User: The target here is an ESAT-6-like protein from Actinomycetes, and the binder is a minibinder of 87 residues.
Target sequence: MSRFQVDSGAVEGASAAVAGSAGAISTEVDAMMRHLLDLQSTWQGAASTSFQGVVAQWRSTQEQVRTSLESIGQALASTGRTYEAAEADAVRVFSR
Starting binder sequence: MSKEEKRAKLIAEVFKDQKKLFKHFVKIVEKNPELAEVLVDQAEQSYEMLKEIKEEFEEELEEEGEDVDDEELEKLLKKLKKLKKKR

Folding the sequences together gives this model.
């Protein structure tokens, strides 16, 4: 009857992996942004202005990626907590 | 170090940064196919940006001996596009 066994550790592990990837991406985005800004400073005139627009668009897309990863990580973490609560309730019933 | 040498090294660093990002994108899409659209779109935009930079400074990169390894970037982008199609 109470074999609704959910591997909450696997769900939490997937959530941690997504969070870790989001962190790694954030770190690399910051590094790349710094290098792009330094590179932009070596250009002059209209070419610099056009490049500035490309960098701004790139940055905006990176923020969308980061936000999407954060949303998925939060959804996975919430699912894990839900499974843990259900598992704890089952244990209490059996412990009686 | 000359201005041209510093710029060539910065370009190489930007390519290296992008390669690391693409590797992370591959891992994420393999486990989270719903993100493929956003990540492939970003990857394509970044690749086009880097291609324009390489073309603009191709002679400078060659003279300064900087190899940006854009072949690996292209390979990673193709892999991301293939993963997106599996959705």
């Amino acid at each position: 009857m109470s074999r609704f066994q959910v591997d909450s550790g696997a769900v939490e592990g997937a959530s941690a992996a997504v969070a870790g990837s989001a962190g790694a991406i954030s770190t690399e985005v910051d590094a790349m942004m710094r290098h792009l800004l330094d590179l932009q400073s070596t250009w002059q005139g209209a070419a610099s202005t056009s490049f500035q627009g490309v960098v701004a668009q790139w940055r905006s897309t990176q923020e969308q990626v980061r936000t999407s990863l954060e949303s998925i990580g939060q959804a996975l973490a919430s699912t894990g907590r839900t499974y843990e609560a259900a598992e704890a309730d089952a244990v209490r019933v059996f412990s009686r | 170090m000359s201005k041209e040498e510093k710029r060539a090294k910065l370009i190489a660093e930007v390519f290296k940064d992008q390669k690391k990002l693409f590797k992370h994108f591959v891992k994420i899409v393999e486990k989270n196919p719903e993100l493929a659209e956003v990540l492939v779109d970003q990857a394509e935009q970044s690749y086009e940006m880097l291609k324009e930079i390489k073309e603009e400074f191709e002679e400078e990169l060659e003279e300064e001996g900087e190899d940006v390894d854009d072949e690996e970037l292209e390979k990673l982008l193709k892999k991301l596009k293939k993963l997106k199609k599996k959705r």
What kind of surface does the target offer, and how does the starting binder meet it?

Expert: ESAT-6-like proteins are small, mostly helical proteins, and the site here is a largely greasy helical surface. Target residues Val18, Ile25, Val29, Met32, Leu36, Leu39, Val54, Trp58, Val65, Leu69 and Ile72 supply the nonpolar part, while Glu28, His35, Asp38, Thr42, Thr61 and Gln62 add polar and charged points. The binder lays two helices on it. Helix 1 runs from Arg7, near target Thr42, to Ile28, near target Ser21; helix 2 runs from Leu35, on target Leu69 and Ile72, to Phe57, on target Trp43. The structures and every gain or loss discussed here come from a prediction model's scoring of the interface, not from the lab.

User: The starting design is the current lead. Is it improved by V14F together with D17I, both on helix 1?

Expert: It appears not; predicted binding worsens. In the lead, Val14 sits against target His35 and Leu36, while Asp17 touches Met32 and hydrogen-bonds to His35, despite lying near the like-charged Glu28. The model does not settle on a placement for either new side chain, so their contacts can't be read. One inference is that isoleucine cannot replace the aspartate's hydrogen bond, but the two substitutions are not separated. The starting design stays the lead.

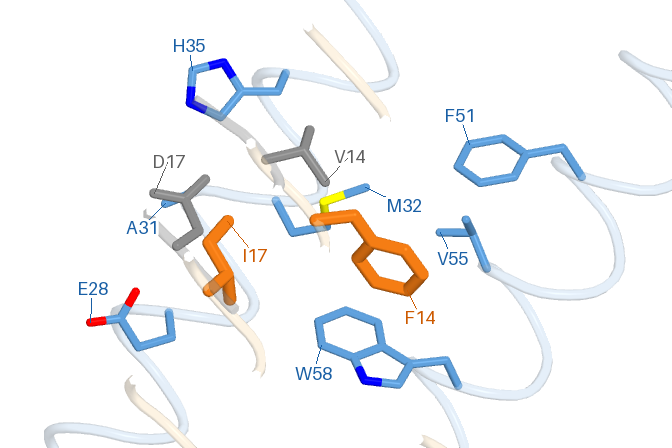
V14F and D17I in close-up, with target residues Glu28, Met32, His35 and Trp58 among those drawn; the old side chains are gray, the new ones orange and the target's residues blue. In every panel, a dashed line is a polar contact in that particular model; some don't hold up in repeat predictions, and the text doesn't count them.

User: Is it correct to say that the variant with I28A, at the end of helix 1, and L35V, at the start of helix 2, outperforms the current lead?

Expert: Correct; it is predicted to outperform it. Ile28 rests on target Ser21 and Ile25, whereas Ala28 only grazes Ser21. Leu35 covers Leu69 and Ile72; Val35 keeps both and adds Val18. Nearby, binder Asn32 now reaches Val18, Val38 reaches Ser68 and Leu39 reaches Ile25. Perhaps the smaller side chains leave room for these neighbours, though the pair can't be split. Both substitutions carry forward.

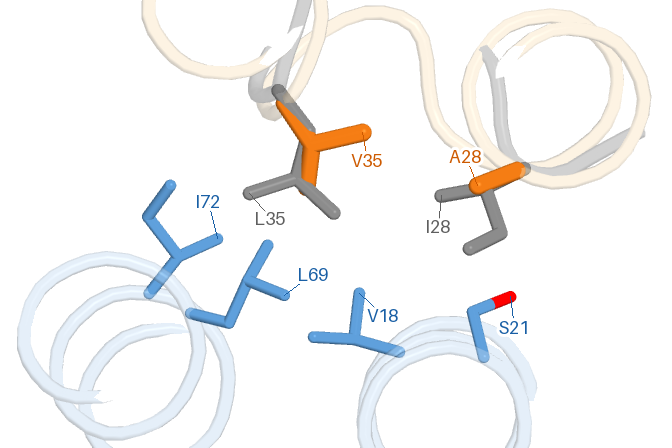
I28A and L35V in close-up, with the old binder laid onto the new pose and target residues Val18, Ser21, Leu69 and Ile72 drawn.

User: Is F25Y, on helix 1, deleterious to binding of the target?

Expert: No; it is predicted to be advantageous. Phe25 lies on target Ile25, and Tyr25 does the same, so the listed contact doesn't explain the gain. The substitution keeps the aromatic ring and adds a hydroxyl, which may suit a spot where greasy and polar target residues meet. Tyr25 joins the lead.

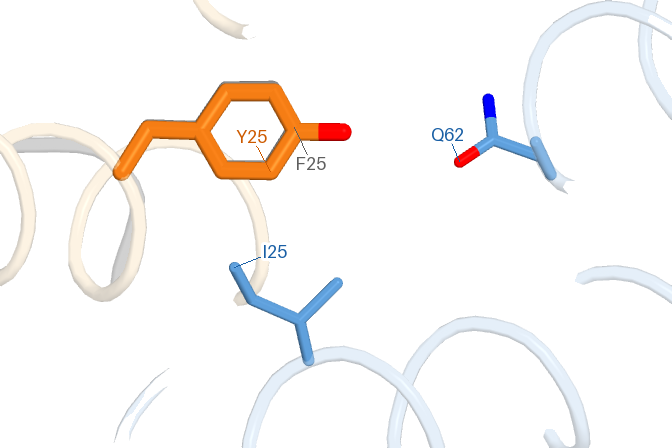
F25Y in close-up, with target residues Ile25 and Gln62 drawn.

User: Does the variant with L10E and V14A, both on helix 1, gain or lose affinity compared with the current lead?

Expert: It is predicted to lose affinity, by a large margin. Leu10 packs against target Asp38 and Leu39. Glu10 still touches Leu39 and hydrogen-bonds to His35, but it places a negative charge beside Asp38, a likely source of repulsion. Ala14 only skims Met32, His35 and Leu36. Further along, binder Lys3 and Lys6 leave target Thr42, and Arg7 loses its hydrogen bond to that residue's backbone. How much each substitution costs is unknown, and the lead is unchanged.

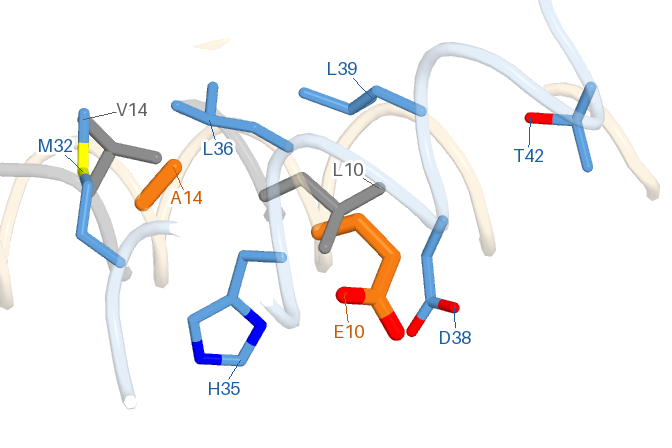
L10E and V14A in close-up, with target residues Met32, His35, Leu36, Asp38, Leu39 and Thr42 drawn.

User: Is the current lead improved by D17P with Q18I, in the middle of helix 1?

Expert: It appears not; predicted binding worsens greatly. Pro17 still touches target Met32 and His35, but the hydrogen bond Asp17 makes to His35 is gone. Ile18 stays on Met32, just as Gln18 does. Proline is a poor fit inside a helix, so a disturbed helix 1 is the likeliest reason, although the substitutions arrive together. Binder Lys3, Arg7 and Glu13 also lose contacts. The lead stands.

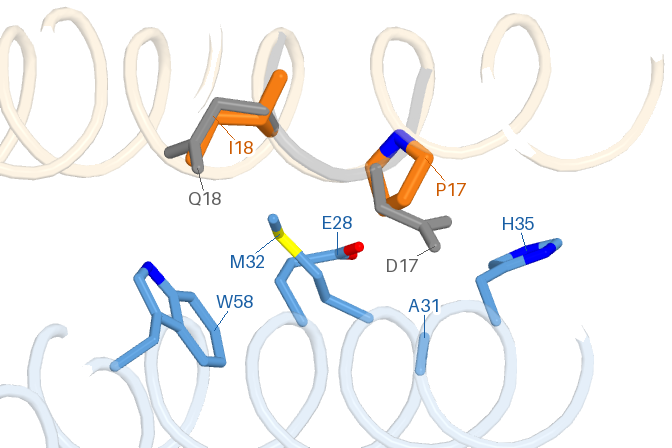
D17P and Q18I in close-up, with target residues Glu28, Ala31, Met32, His35 and Trp58 drawn.

User: Is it correct to say that the variant with H24N, on helix 1, and E34F, on helix 2, outperforms the current lead?

Expert: Incorrect; predicted performance is on par. His24 packs on target Ala24, while Asn24 makes only light contact with Ala24, Ile25 and Glu28. Glu34 and Phe34 both lie against Leu76, so the added aromatic bulk reaches nothing new. Neither position seems to carry much of the binding, unless two opposite effects cancel. The lead is kept.

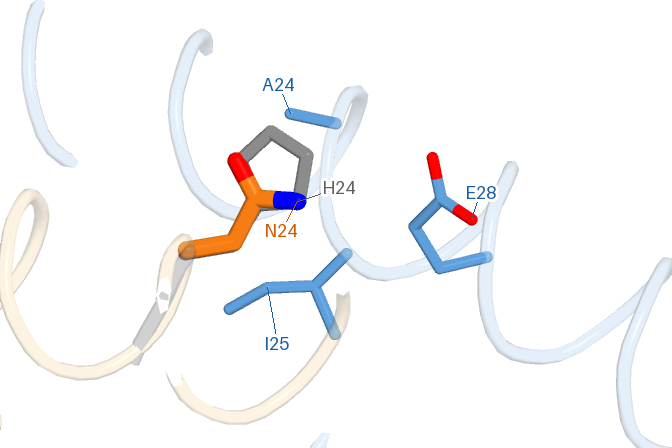
H24N in close-up, with target residues Ala24, Ile25 and Glu28 drawn.

User: Is Y25L, combined with R87S at the binder's tail, deleterious to binding of the target?

Expert: Yes, strongly deleterious by prediction. Leu25 still packs on target Ile25, as Tyr25 does, but it has neither an aromatic ring nor a hydroxyl. Position 87 makes no lasting contact with the target before or after, so the loss more probably comes from position 25, though the pairing leaves that unproven. Arg7 also drops its hydrogen bond to Thr42. Tyr25 stays in the lead.

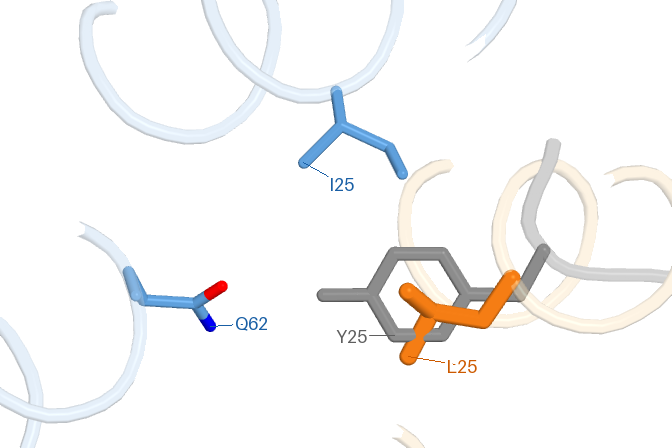
Y25L in close-up, with target residues Ile25 and Gln62 drawn.

User: Does the V14I variant gain or lose affinity compared with the current lead?

Expert: Neither; affinity is predicted to be conserved. Val14 touches target His35 and Leu36, and Ile14 keeps both while reaching Leu39. Lys3 meanwhile lets go of Thr42. Valine and isoleucine are both branched and nonpolar, so this spot probably accepts either. The lead keeps Val14.

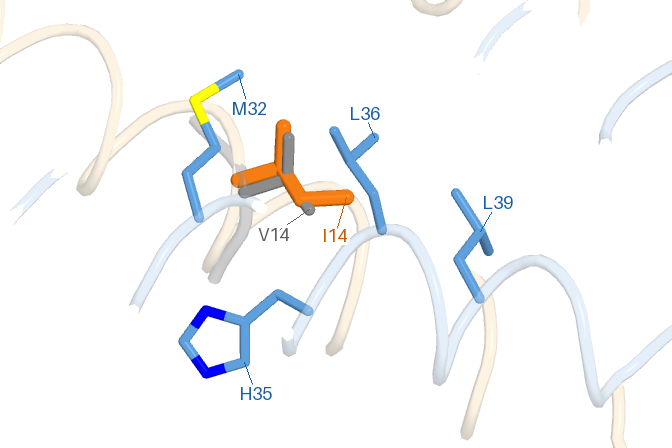
V14I in close-up, with target residues Met32, His35, Leu36 and Leu39 drawn.

User: Is the current lead improved by Q45E, on helix 2?

Expert: It appears not; the prediction barely changes. Gln45 hydrogen-bonds to target Thr61. Glu45 keeps that bond and adds one to Gln57, yet the extra bond brings no predicted benefit. Perhaps it is offset by the cost of stripping water from a charged group. Gln45 remains.

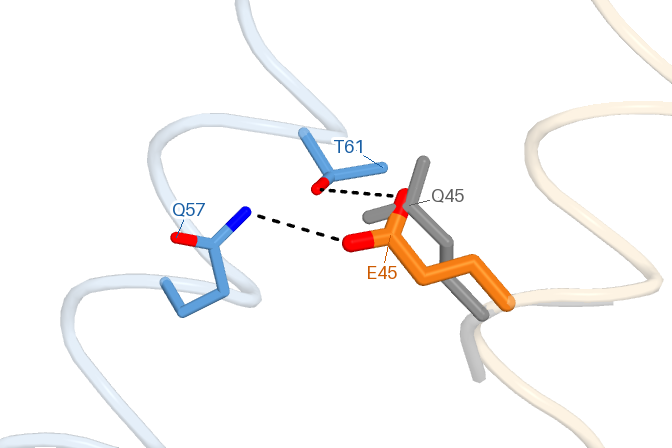
Q45E in close-up, with target residues Gln57 and Thr61 drawn.

User: Is it correct to say that the K75E variant, changed on helix 3, outperforms the current lead?

Expert: Incorrect; predicted performance is on par. Neither Lys75 nor Glu75 makes a lasting contact with the target, so even a reversed charge has little to act on here. The lead is unchanged.

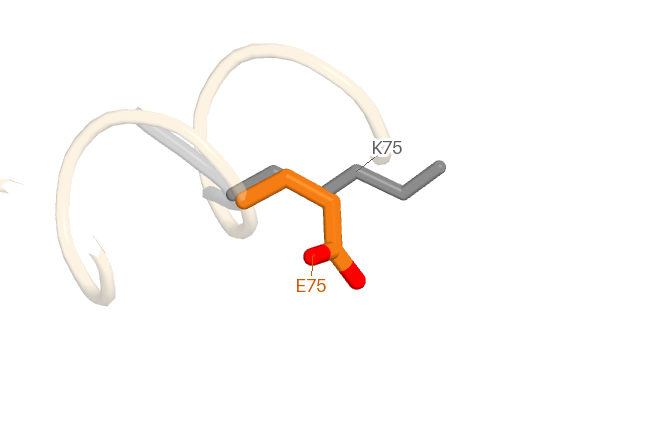
K75E in close-up, with no target residue close enough to be drawn.

User: Is K3E, near the start of helix 1, together with S46N, on helix 2, deleterious to binding?

Expert: Yes, it is predicted to be deleterious. Lys3 packs on target Thr42, which Glu3 only brushes. Ser46 hydrogen-bonds to Trp58, whereas Asn46 packs on it without that bond. Losing the bond may matter, but so may the reversed charge at position 3, and nothing here separates them. Both original residues stay.

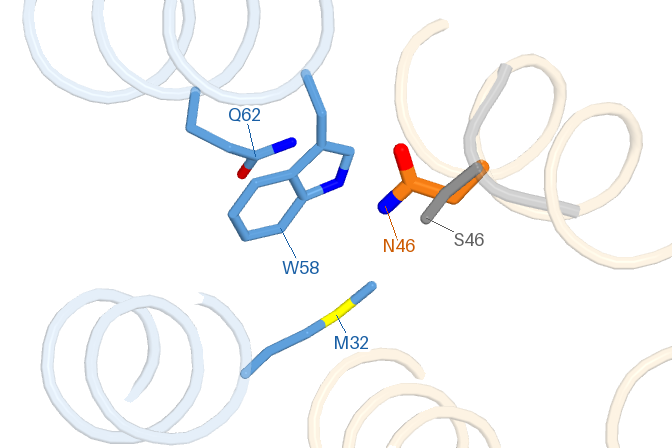
S46N in close-up, with target residues Met32, Trp58 and Gln62 drawn.

User: Does the L10I variant gain or lose affinity compared with the current lead?

Expert: Neither; affinity is predicted to hold steady. Leu10 covers target Asp38 and Leu39, and Ile10 covers both plus His35. Binder Lys3, Lys6 and Arg7 lose their contacts with Thr42, yet the prediction hardly moves, so those contacts alone don't decide the outcome. The two side chains are equally greasy and similar in size, which fits the result. Leu10 is retained.

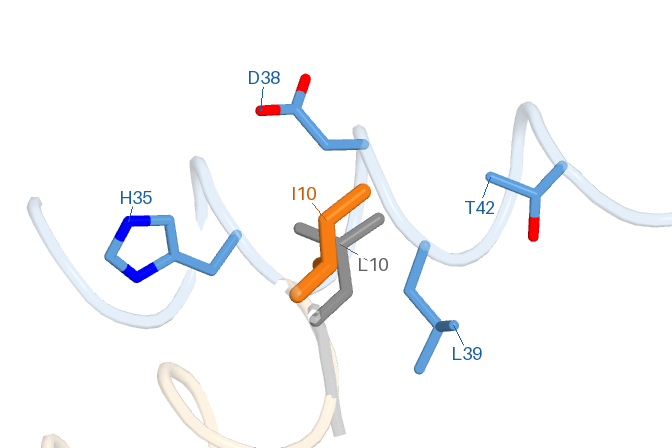
L10I in close-up, with target residues His35, Asp38, Leu39 and Thr42 drawn.

User: Is the current lead improved by K3Y with L39V, one on each helix?

Expert: It appears not; predicted binding worsens. Tyr3 makes no lasting contact, where Lys3 rests on target Thr42. Leu39 packs on Ile25, while the shorter Val39 packs on Val65 instead. Reduced greasy reach at position 39 is a possible reason, but the pair can't be untangled. The lead keeps Lys3 and Leu39.

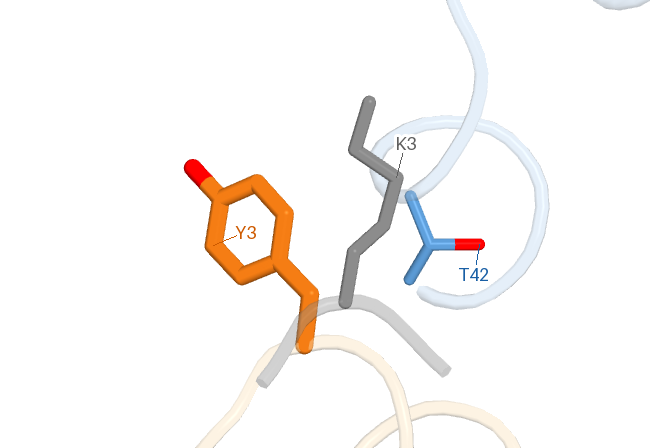
K3Y in close-up, with target residue Thr42 drawn.

User: Is it correct to say that the variant with L10M and A28L, at opposite ends of helix 1, outperforms the current lead?

Expert: Incorrect; it is predicted to underperform. Met10 holds target Asp38 and Leu39 and adds Thr42. Leu28 packs on Ser21 and Leu69, where Ala28 scarcely meets Ser21. More contact, then, but a poorer prediction; bulk at position 28 may crowd the fit. Lys3 and Arg7 also lose their contacts with Thr42. Leu10 and Ala28 stay.

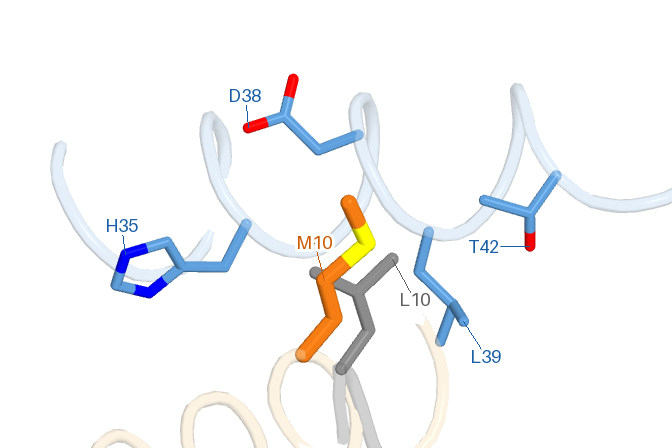
L10M in close-up, with target residues His35, Asp38, Leu39 and Thr42 drawn.

User: Is L21I, on helix 1, with N32E, in the loop between the helices, deleterious to binding?

Expert: No; the pair is predicted to be advantageous. Leu21 packs on target Ile25, Glu28 and Val29; Ile21 gives up Ile25 but gains Met32. Asn32 touches Val18, and Glu32 touches Val18 and Leu76. Binder Glu34 also reaches Ile72, and Gln42 hydrogen-bonds to Thr61. Isoleucine is as greasy as leucine but shaped differently, so a better fit is plausible, though the contacts don't show which substitution helps. Both enter the lead.

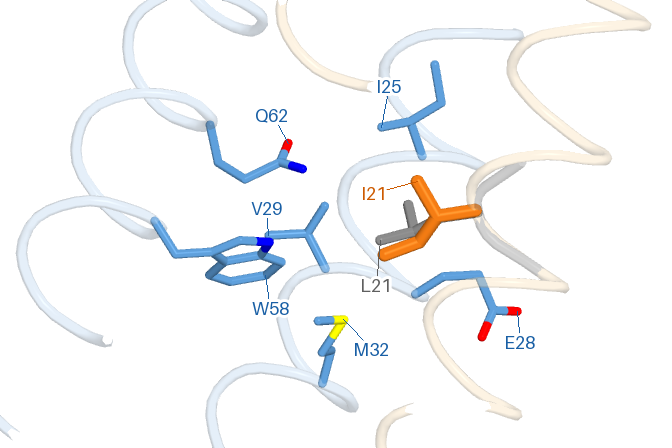
L21I in close-up, with target residues Ile25, Glu28, Val29, Met32, Trp58 and Gln62 drawn.

User: Does the variant with K20D and I21Q, side by side on helix 1, gain or lose affinity compared with the current lead?

Expert: It is predicted to lose affinity, by a large margin. Lys20 lies against target Glu28, and Ile21 packs on Glu28, Val29 and Met32. Asp20 and Gln21 make no lasting contact, and the whole binder shifts in the model. The likely reason is that an attractive charge and a greasy anchor vanish together, leaving their shares unknown. The lead stands.

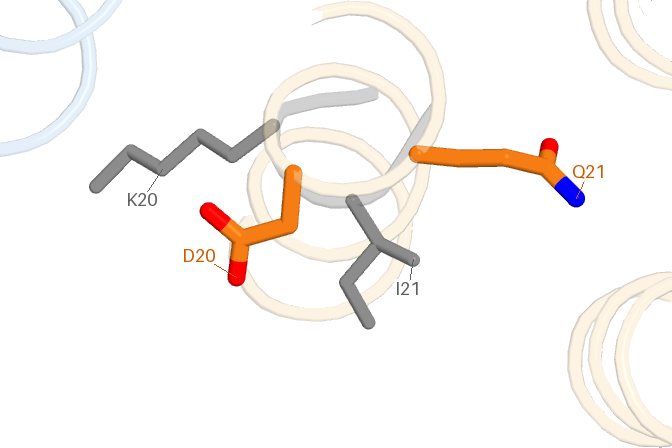
K20D and I21Q in close-up, with the old binder laid onto the new pose and no target residue close enough to be drawn.

User: Which design is best overall, then?

Expert: It is the lead carrying I28A, L35V, F25Y, L21I and N32E, predicted to bind far better than the starting design. In its model, Tyr25 hydrogen-bonds to target Gln62 as well as packing on Ile25.
Best binder sequence: MSKEEKRAKLIAEVFKDQKKIFKHYVKAVEKEPEVAEVLVDQAEQSYEMLKEIKEEFEEELEEEGEDVDDEELEKLLKKLKKLKKKR

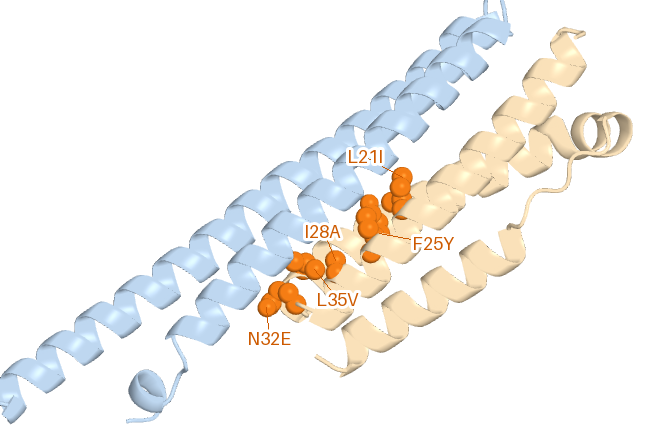
The whole final complex, with the target in pale blue, the binder in pale orange and the side chains that differ from the start shown as orange spheres.

User: What does this target want from a binder?

Expert: The predictions favor a greasy stripe on helix 1, flanked by selected polar contacts. Position 10 suits leucine or isoleucine against target Leu39; a negative charge beside Asp38 is best avoided. Position 14 takes valine or isoleucine, while alanine and phenylalanine appear only in losing pairs. Position 21 wants a branched greasy residue, and position 25 favors tyrosine over phenylalanine, with leucine doing badly in its pair.

Keeping Asp17, which bonds to His35, and Lys20, which faces Glu28, looks prudent, as does avoiding proline within the helix. Small alanine at position 28 seems to serve better than a bulky residue, though each test there came with a partner.

On helix 2, valine at 35 and leucine at 39 cover the greasy surface, while Gln42 and Ser46 offer hydrogen bonds to Thr61, Gln62 and Trp58. Position 45 tolerates glutamine or glutamate, and position 75 lies outside the interface. Above all, more contacts do not guarantee a better prediction: fit and matching charge appear to count for more.